# Antibody Fv mutations at the surface of an HTH arsR-type domain-containing protein

Target, an HTH arsR-type domain-containing protein: MTILIENMEVAQIAEVLGDGNSRKILVAVHRKSKTASELASSLGIPIAVCYRRIKLLRNLALIQREEQVLTQNGKRRWAYISNIHRIDMEFREGEMFLSYMLRSGYSTGAEEARL

Starting Fv: VH: EVQLVQSGPELKKPGASVKVSCKASGYTFTAGTMNWVRQAPGQGLEWMGWIIVDTGKLTYADDFKGRFVFSLDTSVSTAYLQISSLKAEDTAVYYCERYYDYSNWGQGTLVTVSS VL: DIQVTQSPSSLSASVGDRVTITCITSTDVNKLLNWYQQKPGKVPKLLISGASSLQPGVPSRFSGSGSGTDFTLTISSLQPEDVATYYCLQVFRNPLTFGQGTKVEIK

The predicted pose of the binder on its target:
């Protein structure tokens, strides 16, 4: 069964915002792109965790590839930058609403959702 | 400087195909969305859909599901619109538009379908 | 799909007049509505994003307002270079939908 989930991305975004490591990454890449190694080093987050969170954040379109940087061993690595313009969360009448606007214009479903 | 340069005008017969190109420069191609917008002669703007360039995820507006195909060639920073089985009502100017915080438009490509 | 109804379809005004263009959406779009200008023979240009955020380089006589389903583009003092067709676009939900446009002319 394929679930058409207009609210699935919203629920996943809310879950990500509840994760401390994901929030640290999002803040760190707001102004300037950073590689996973830079994020791990600067934020004190294990590199494997950074790769997992980056993969999730990219799949949600909250971050995106911006540039490649050359590592000390001559390999090129992607640096990631925030795609978030604004996220609003509102709790009222026993319901949670989340809406968002991305820098790319919009992604799938900038909408309020019941969590 | 962000620029989107589209391929030149096309004169086609009904039933033929056309491929419009949109070459991007002045920014990292993976940043943002590439939108396609149609404007029939003397008519308004019509959003056809987009590609999220970083992931390749596509969205088509309902009227453009089928004969209209969006694609990318990231090696040359180019987006494509292919229209198959051309009809007279496909006569229009087709714009590519990049959105990432700001909007940048290609110059438009006139496709004329005439027997 | 979200219907966007733009009014008026055309208007004619004198230089210096206050011009108001309205967009009504069929559902609340959470202020996710953009305004575009297309001068004759030119490509469209984004004027206002998110209902009220003026784009860089756009003259301050342009302003946007509204929320929910009712949105307004205002030109406080119409200038000759403002002759254009103006479009709103809801960016809240796929498929994105344009209004049908408002042609602005000088008397």
């Amino acid at each position: 069964m394929t679930i058409l989930i207009e609210n699935m991305e919203v629920a996943q975004i809310a879950e990500v915002l509840g994760d401390g490591n994901s929030r640290k990454i999002l803040v760190a890449v707001h102004r300037k792109s950073k590689t996973a190694s830079e994020l791990a080093s600067s934020l004190g987050i294990p590199i494997a965790v950074c790769y997992r969170r980056i993969k999730l954040l990219r799949n949600l379109a909250l971050i995106q590839r911006e540039e490649q940087v050359l590592t000390q061993n001559g390999k090129r690595r992607w640096a990631y930058i925030s795609n978030i313009h604004r996220i609003d969360m509102e709790f009222r009448e026993g319901e949670m609403f989340l809406s968002y606007m991305l820098r790319s214009g919009y992604s799938t479903g900038a909408e309020e959702a019941r969590l | 400087e962000v620029q989107l340069v589209q391929s030149g005008p096309e004169l086609k017969k009904p039933g033929a195909s056309v491929k419009v190109s949109c070459k991007a420069s002045g920014y990292t191609f993976t940043a943002g969305t590439m939108n396609w917008v149609r404007q029939a002669p003397g008519q308004g703007l019509e959003w056809m859909g987009w590609i999220i360039v970083d992931t390749g995820k596509l969205t088509y507006a309902d009227d453009f599901k089928g004969r209209f195909v969006f694609s990318l060639d990231t090696s040359v920073s180019t987006a494509y619109l292919q229209i198959s089985s051309l009809k007279a009502e496909d006569t229009a100017v087709y714009y590519c538009e990049r959105y990432y915080d700001y909007s940048n438009w290609g110059q438009g490509t006139l496709v004329t379908v005439s027997s | 799909d979200i219907q966007v109804t733009q009014s008026p379809s055309s208007l004619s005004a004198s230089v210096g007049d206050r011009v108001t263009i309205t967009c009504i959406t069929s559902t609340d779009v959470n202020k996710l509505l953009n305004w575009y200008q297309q001068k004759p023979g030119k490509v469209p240009k984004l004027l206002i994003s998110g209902a009220s955020s003026l784009q860089p380089g756009v003259p301050s006589r342009f302003s946007g307002s509204g929320s929910g389903t009712d949105f307004t583009l205002t030109i406080s003092s119409l200038q000759p270079e403002d002759v254009a067709t103006y479009y709103c676009l809801q960016v809240f939900r796929n498929p994105l939908t344009f209004g049908q446009g408002t042609k602005v002319e000088i008397k």

The site lay mainly on target strands and loops, around Gln64–Glu66, Ile81–Asn83 and Ser99–Ala110, with helical Glu9 and Arg58 also involved. Residues are numbered sequentially along each chain, not by an antibody scheme. All structures and binding effects reported here were computed rather than measured.

## 1. Heavy-chain Asp54Arg

Heavy-chain Asp54, in CDR-H2, formed salt bridges with target Arg58 and Arg65. Asp54Arg was predicted to reduce affinity relative to the starting design, which remained the parent sequence. The variant had no reliable pose, probably because a positive charge now faced two arginines.

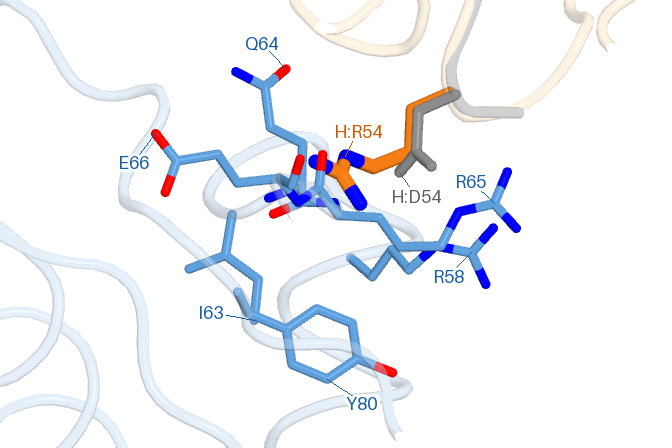
Heavy-chain Asp54Arg overlaid on the earlier pose near target Arg58 and Arg65, with the old side chain gray, the new one orange and target residues blue. The close-ups each come from a single predicted structure, whose polar contacts are dashed; the text follows the consensus of the predictions, so the two can differ.

## 2. Heavy-chain Ile52Leu/Tyr99Val

Heavy-chain Ile52 (CDR-H2) had no stable target contact, while Tyr99 (CDR-H3) rested on target Ser104 and Gly105. The Ile52Leu/Tyr99Val change helped predicted binding and was carried forward. Leu52 reached target Ala61, and Val99 kept both of the tyrosine's contacts, suggesting that a ring was unnecessary there. Neither mutation was tested alone.

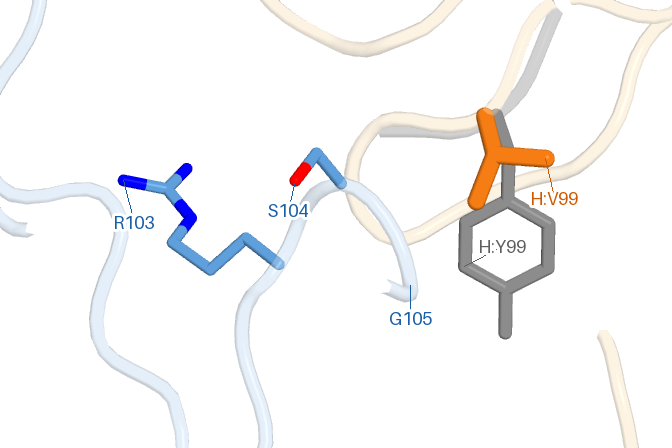
Heavy-chain Tyr99Val beside target Arg103, Ser104 and Gly105.

## 3. Light-chain Asn30Trp/Phe92Tyr

Light-chain Asn30 (CDR-L1) hydrogen-bonded to target Ser99, and Phe92 (CDR-L3) contacted target Gly109 and Ala110, with a backbone hydrogen bond to the former. With Asn30Trp/Phe92Tyr in place, the binder was expected to bind about as well as the parent sequence, which was retained. Trp30 lay against Ser99 and Tyr92 against target Gly109 and Glu111, so new packing may have offset the two lost hydrogen bonds.

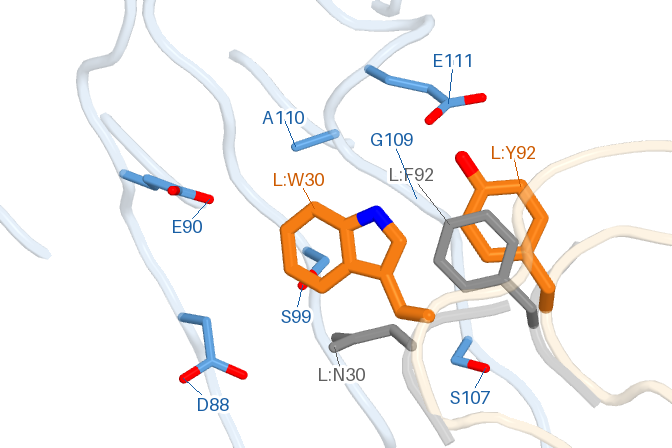
Light-chain Asn30Trp/Phe92Tyr with target Ser99, Gly109, Ala110 and Glu111.

## 4. Light-chain Leu32His/Asn94Arg

Light-chain Leu32 (CDR-L1) touched target Met101, and Asn94 (CDR-L3) touched target Tyr106. The binder carrying Leu32His/Asn94Arg outperformed the parent sequence in predicted binding and replaced it. His32 contacted both Met101 and target Ser107, while Arg94 formed a salt bridge with target Glu9. These gains, which could not be separated, apparently outweighed the loss of hydrogen bonds from light-chain Asn30 and Phe92.

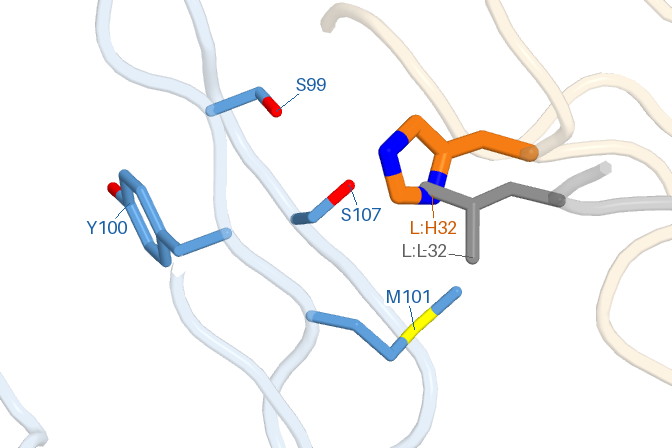
Light-chain Leu32His near target Met101 and Ser107.

## 5. Heavy-chain Tyr100Trp

Heavy-chain Tyr100, in CDR-H3, hydrogen-bonded to target Gln64, Arg103 and the Ser82 backbone. Once Tyr100Trp was made, the modelled grip was about as tight as before, and the mutation was not kept. Trp100 lost those bonds but packed against target Gln64, Ile81, Asn83, Arg103 and Ser104, its larger ring perhaps compensating.

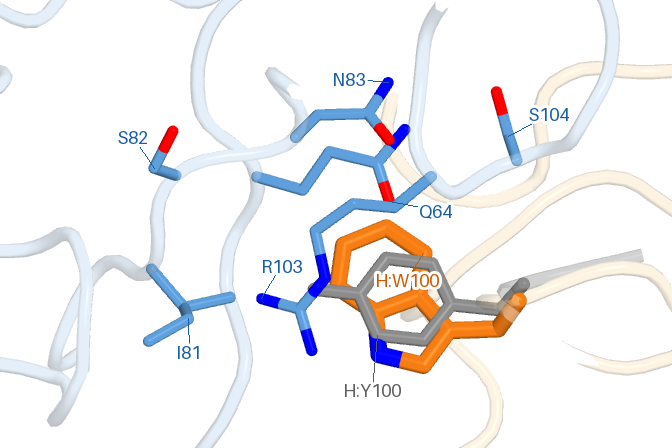
Heavy-chain Tyr100Trp among target Gln64, Ile81, Ser82, Asn83, Arg103 and Ser104.

## 6. Heavy-chain Thr28Ser

Heavy-chain Thr28, in CDR-H1, lay against target Glu66 and hydrogen-bonded to its backbone. Thr28Ser was predicted to enhance affinity and entered the parent sequence. Ser28 kept the hydroxyl and made the same interactions, so the contacts did not explain the gain.

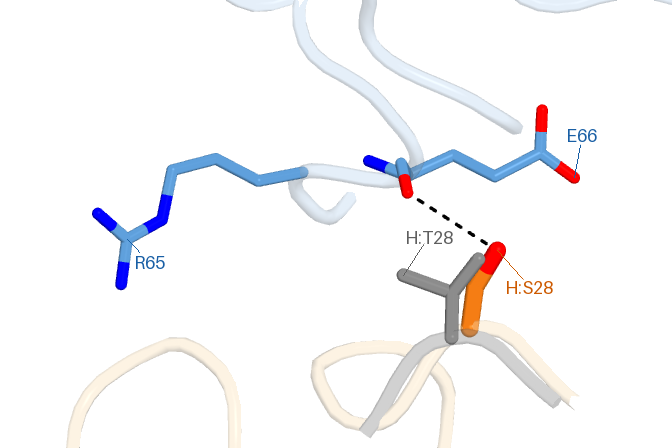
Heavy-chain Thr28Ser beside target Arg65 and Glu66.

## 7. Heavy-chain Tyr100Thr/light-chain Phe92Arg

Heavy-chain Tyr100 still bonded to target Gln64, Ser82 and Arg103, whereas light-chain Phe92 only grazed the target around Gly109. The Tyr100Thr/Phe92Arg change hurt predicted binding severely and was discarded. No dependable pose emerged. Threonine was probably too short to replace the ring's contacts, although Arg92 may also have contributed.

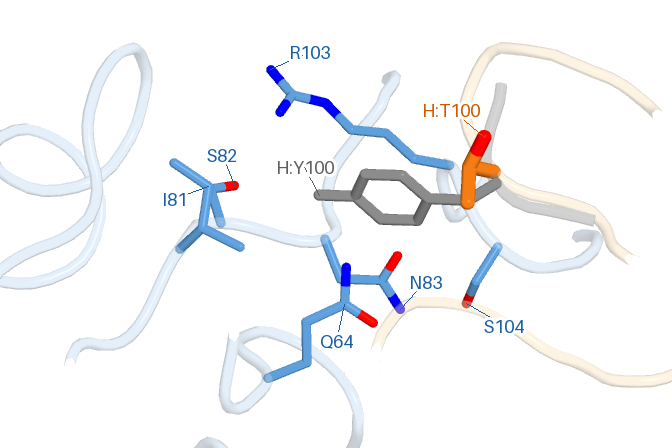
Heavy-chain Tyr100Thr with target Gln64, Ser82, Asn83 and Arg103.

## 8. Heavy-chain Ala31Leu

Heavy-chain Ala31, in CDR-H1, made only marginal contact with target Gln64 and Arg65. With Ala31Leu in place, the binder was expected to bind better, and it became the parent sequence. Leu31 packed against target Glu66, and the added nonpolar surface plausibly accounted for the gain. Heavy-chain Thr30 and Thr33 lost some packing, and Tyr100 lost its hydrogen bond to Gln64.

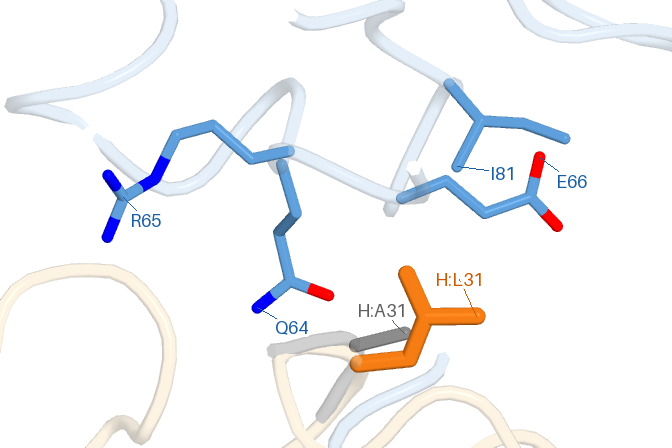
Heavy-chain Ala31Leu near target Gln64, Arg65, Glu66 and Ile81.

## 9. Light-chain Val91Ile

Light-chain Val91, in CDR-L3, hydrogen-bonded through its backbone to target Ser107. The binder carrying Val91Ile matched the parent sequence in predicted binding and was not adopted. Ile91 kept that bond and added one to the Ser107 backbone. Both used the binder's main chain, so the extra side-chain carbon probably mattered little.

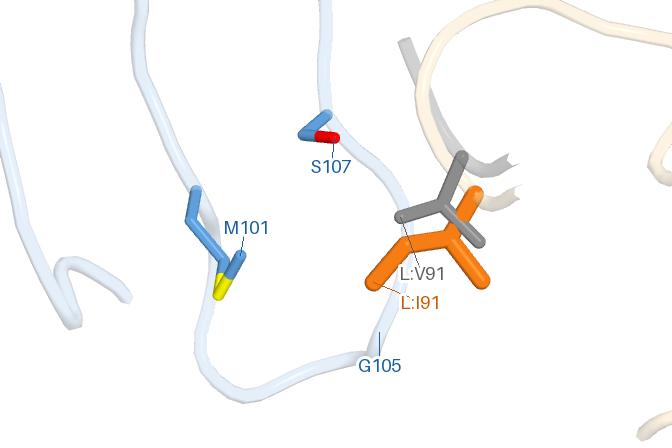
Light-chain Val91Ile with target Met101, Gly105 and Ser107.

## 10. Heavy-chain Leu31Glu

Heavy-chain Leu31 rested on target Glu66. Once Leu31Glu was made, the modelled grip loosened, so leucine was retained. Glu31 touched target Glu66 and Ile81, and heavy-chain Tyr100 regained its bond to target Gln64. However, the new carboxylate sat close to that of Glu66, and repulsion likely outweighed these gains.

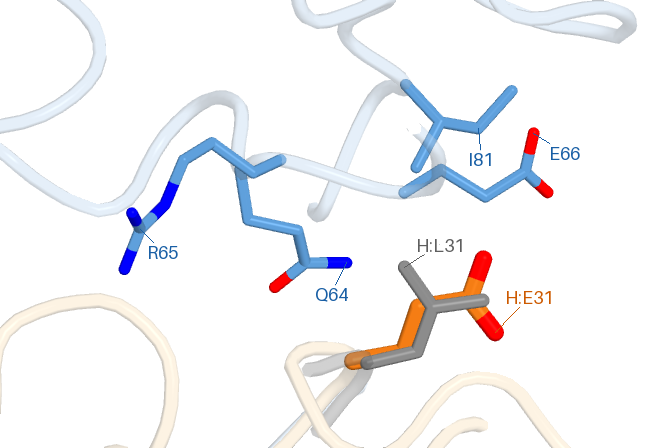
Heavy-chain Leu31Glu beside target Glu66 and Ile81.

## 11. Heavy-chain Thr33Ile/Tyr100His

Heavy-chain Thr33 (CDR-H1) hydrogen-bonded to the backbone of target Ser104, and Tyr100 bonded to target Arg103 and the Ser82 backbone. Thr33Ile/Tyr100His was predicted to reduce affinity and was dropped. Ile33, lacking a hydroxyl, instead touched target Tyr106, while His100 held Arg103 but not Ser82. Losing either bond to the target backbone could have been responsible.

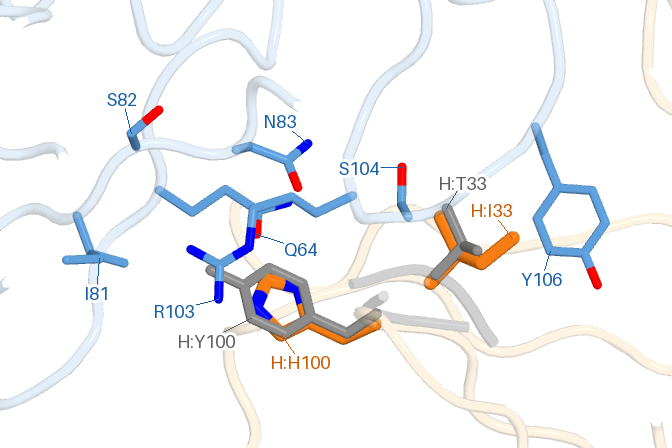
Heavy-chain Thr33Ile/Tyr100His with target Ser82, Arg103, Ser104 and Tyr106.

## 12. Heavy-chain Gly32His/Asp101Trp

The backbone of heavy-chain Gly32 (CDR-H1) hydrogen-bonded to target Gln64, while Asp101 (CDR-H3) held target Arg103 through a salt bridge and a backbone hydrogen bond. The Gly32His/Asp101Trp change greatly weakened predicted binding and was rejected. The variant could not be placed with confidence. Tryptophan removed the charge that paired with Arg103, and histidine may have crowded the space at position 32.

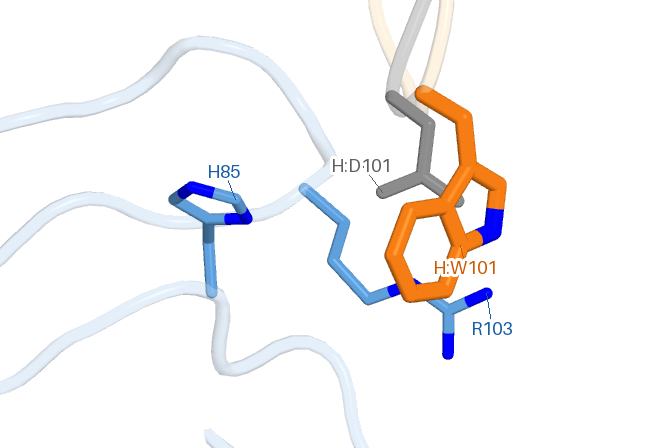
Heavy-chain Asp101Trp overlaid on the earlier pose near target His85 and Arg103.

## 13. Heavy-chain Leu52Trp

Heavy-chain Leu52 now only brushed target Ala61, Gln64 and Ser104. With Leu52Trp in place, the binder was expected to bind worse, and the parent sequence stood. Trp52 packed against target Ala61, Leu102 and Ser104. These added contacts did not explain the decline, though the bulky ring may have strained the fit.

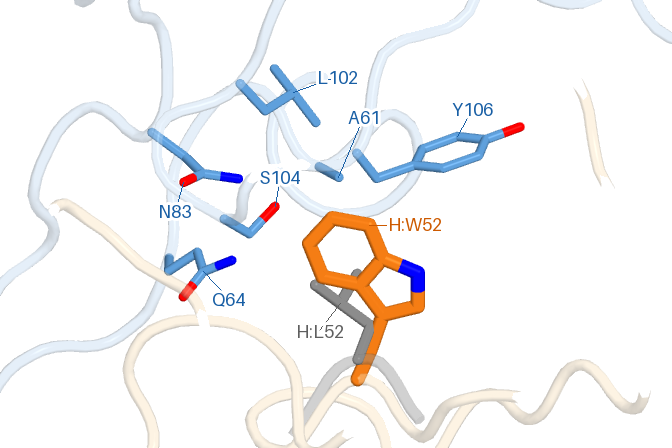
Heavy-chain Leu52Trp among target Ala61, Leu102 and Ser104.

## 14. Heavy-chain Thr30Asp/Leu52Gly

Heavy-chain Thr30 (CDR-H1) hydrogen-bonded to the backbone of target Arg65, and Leu52 made its light contacts around target Ala61. The binder carrying Thr30Asp/Leu52Gly fell far below the parent sequence in predicted binding and was set aside. Asp30 traded the hydrogen bond for a salt bridge with Arg65, while Gly52 had no lasting target contact. The lost bond, a more flexible CDR-H2, or both may have been to blame.

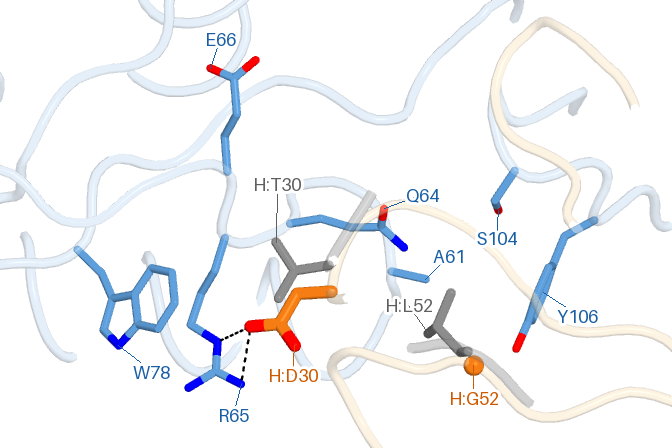
Heavy-chain Thr30Asp/Leu52Gly with target Ala61, Gln64, Arg65 and Ser104.

## 15. Heavy-chain Gly32Arg/light-chain Gly50Phe

Heavy-chain Gly32 bonded through its backbone to target Gln64, and light-chain Gly50 (CDR-L2) skimmed target Met101. Once Gly32Arg/Gly50Phe was made, the modelled grip was much looser, and the pair was not kept. No credible pose was found. Either large side chain may have clashed where glycine had allowed a close approach.

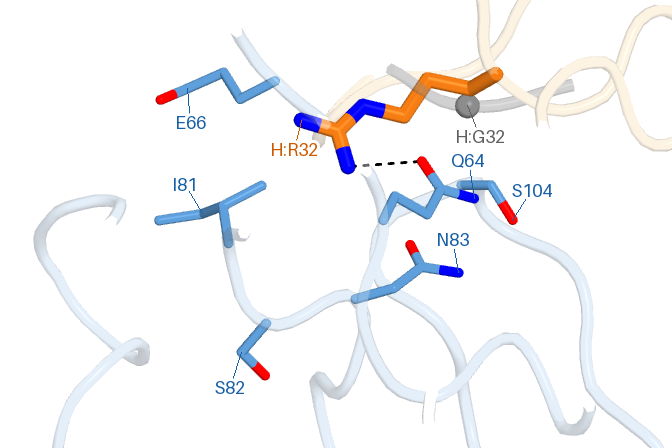
Heavy-chain Gly32Arg near target Gln64, Glu66, Ile81 and Ser82.

## Final design and preferences of the target

The best design emerged from round 8 and carried heavy-chain Thr28Ser/Ala31Leu/Ile52Leu/Tyr99Val and light-chain Leu32His/Asn94Arg. It was predicted to bind far better than the starting Fv, with a confidently modelled interface.

Final Fv: VH: EVQLVQSGPELKKPGASVKVSCKASGYSFTLGTMNWVRQAPGQGLEWMGWILVDTGKLTYADDFKGRFVFSLDTSVSTAYLQISSLKAEDTAVYYCERVYDYSNWGQGTLVTVSS VL: DIQVTQSPSSLSASVGDRVTITCITSTDVNKHLNWYQQKPGKVPKLLISGASSLQPGVPSRFSGSGSGTDFTLTISSLQPEDVATYYCLQVFRRPLTFGQGTKVEIK

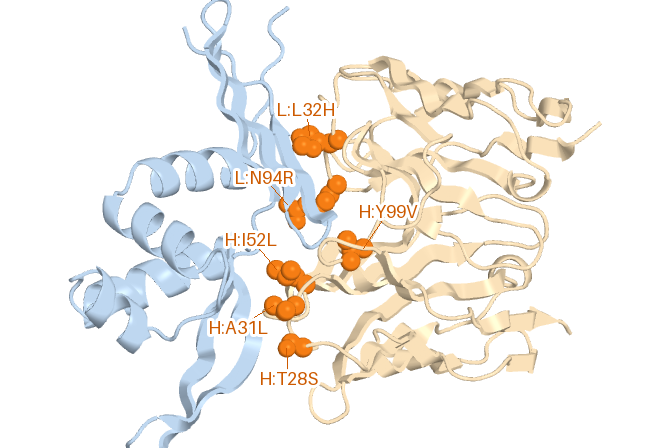
The final complex, with the target pale blue, the binder pale orange and side chains differing from the start as orange spheres.

The predictions favored complementary charges: heavy-chain Asp54 against target Arg58 and Arg65, heavy-chain Asp101 against target Arg103, and light-chain Arg94 with heavy-chain Lys57 against target Glu9. Of these, only position 54 was tested alone.

In the heavy chain, the models favored serine at 28 and leucine at 31, both against target Glu66, and a large aromatic at 100, where tyrosine and tryptophan performed alike. Paired mutations suggested keeping Thr30 and Thr33 for their bonds to the target backbone, Gly32 beside target Gln64, a medium aliphatic residue at 52 and valine at 99. Target Tyr106 was held by heavy-chain Trp50 and light-chain Arg94, and target Met101 by light-chain His32, while light-chain position 91 accepted valine or isoleucine.

The predictions argued against like charges at heavy-chain positions 31 and 54, tryptophan at 52 and, less certainly, a small residue at 100 or bulk in place of heavy-chain Gly32 or light-chain Gly50.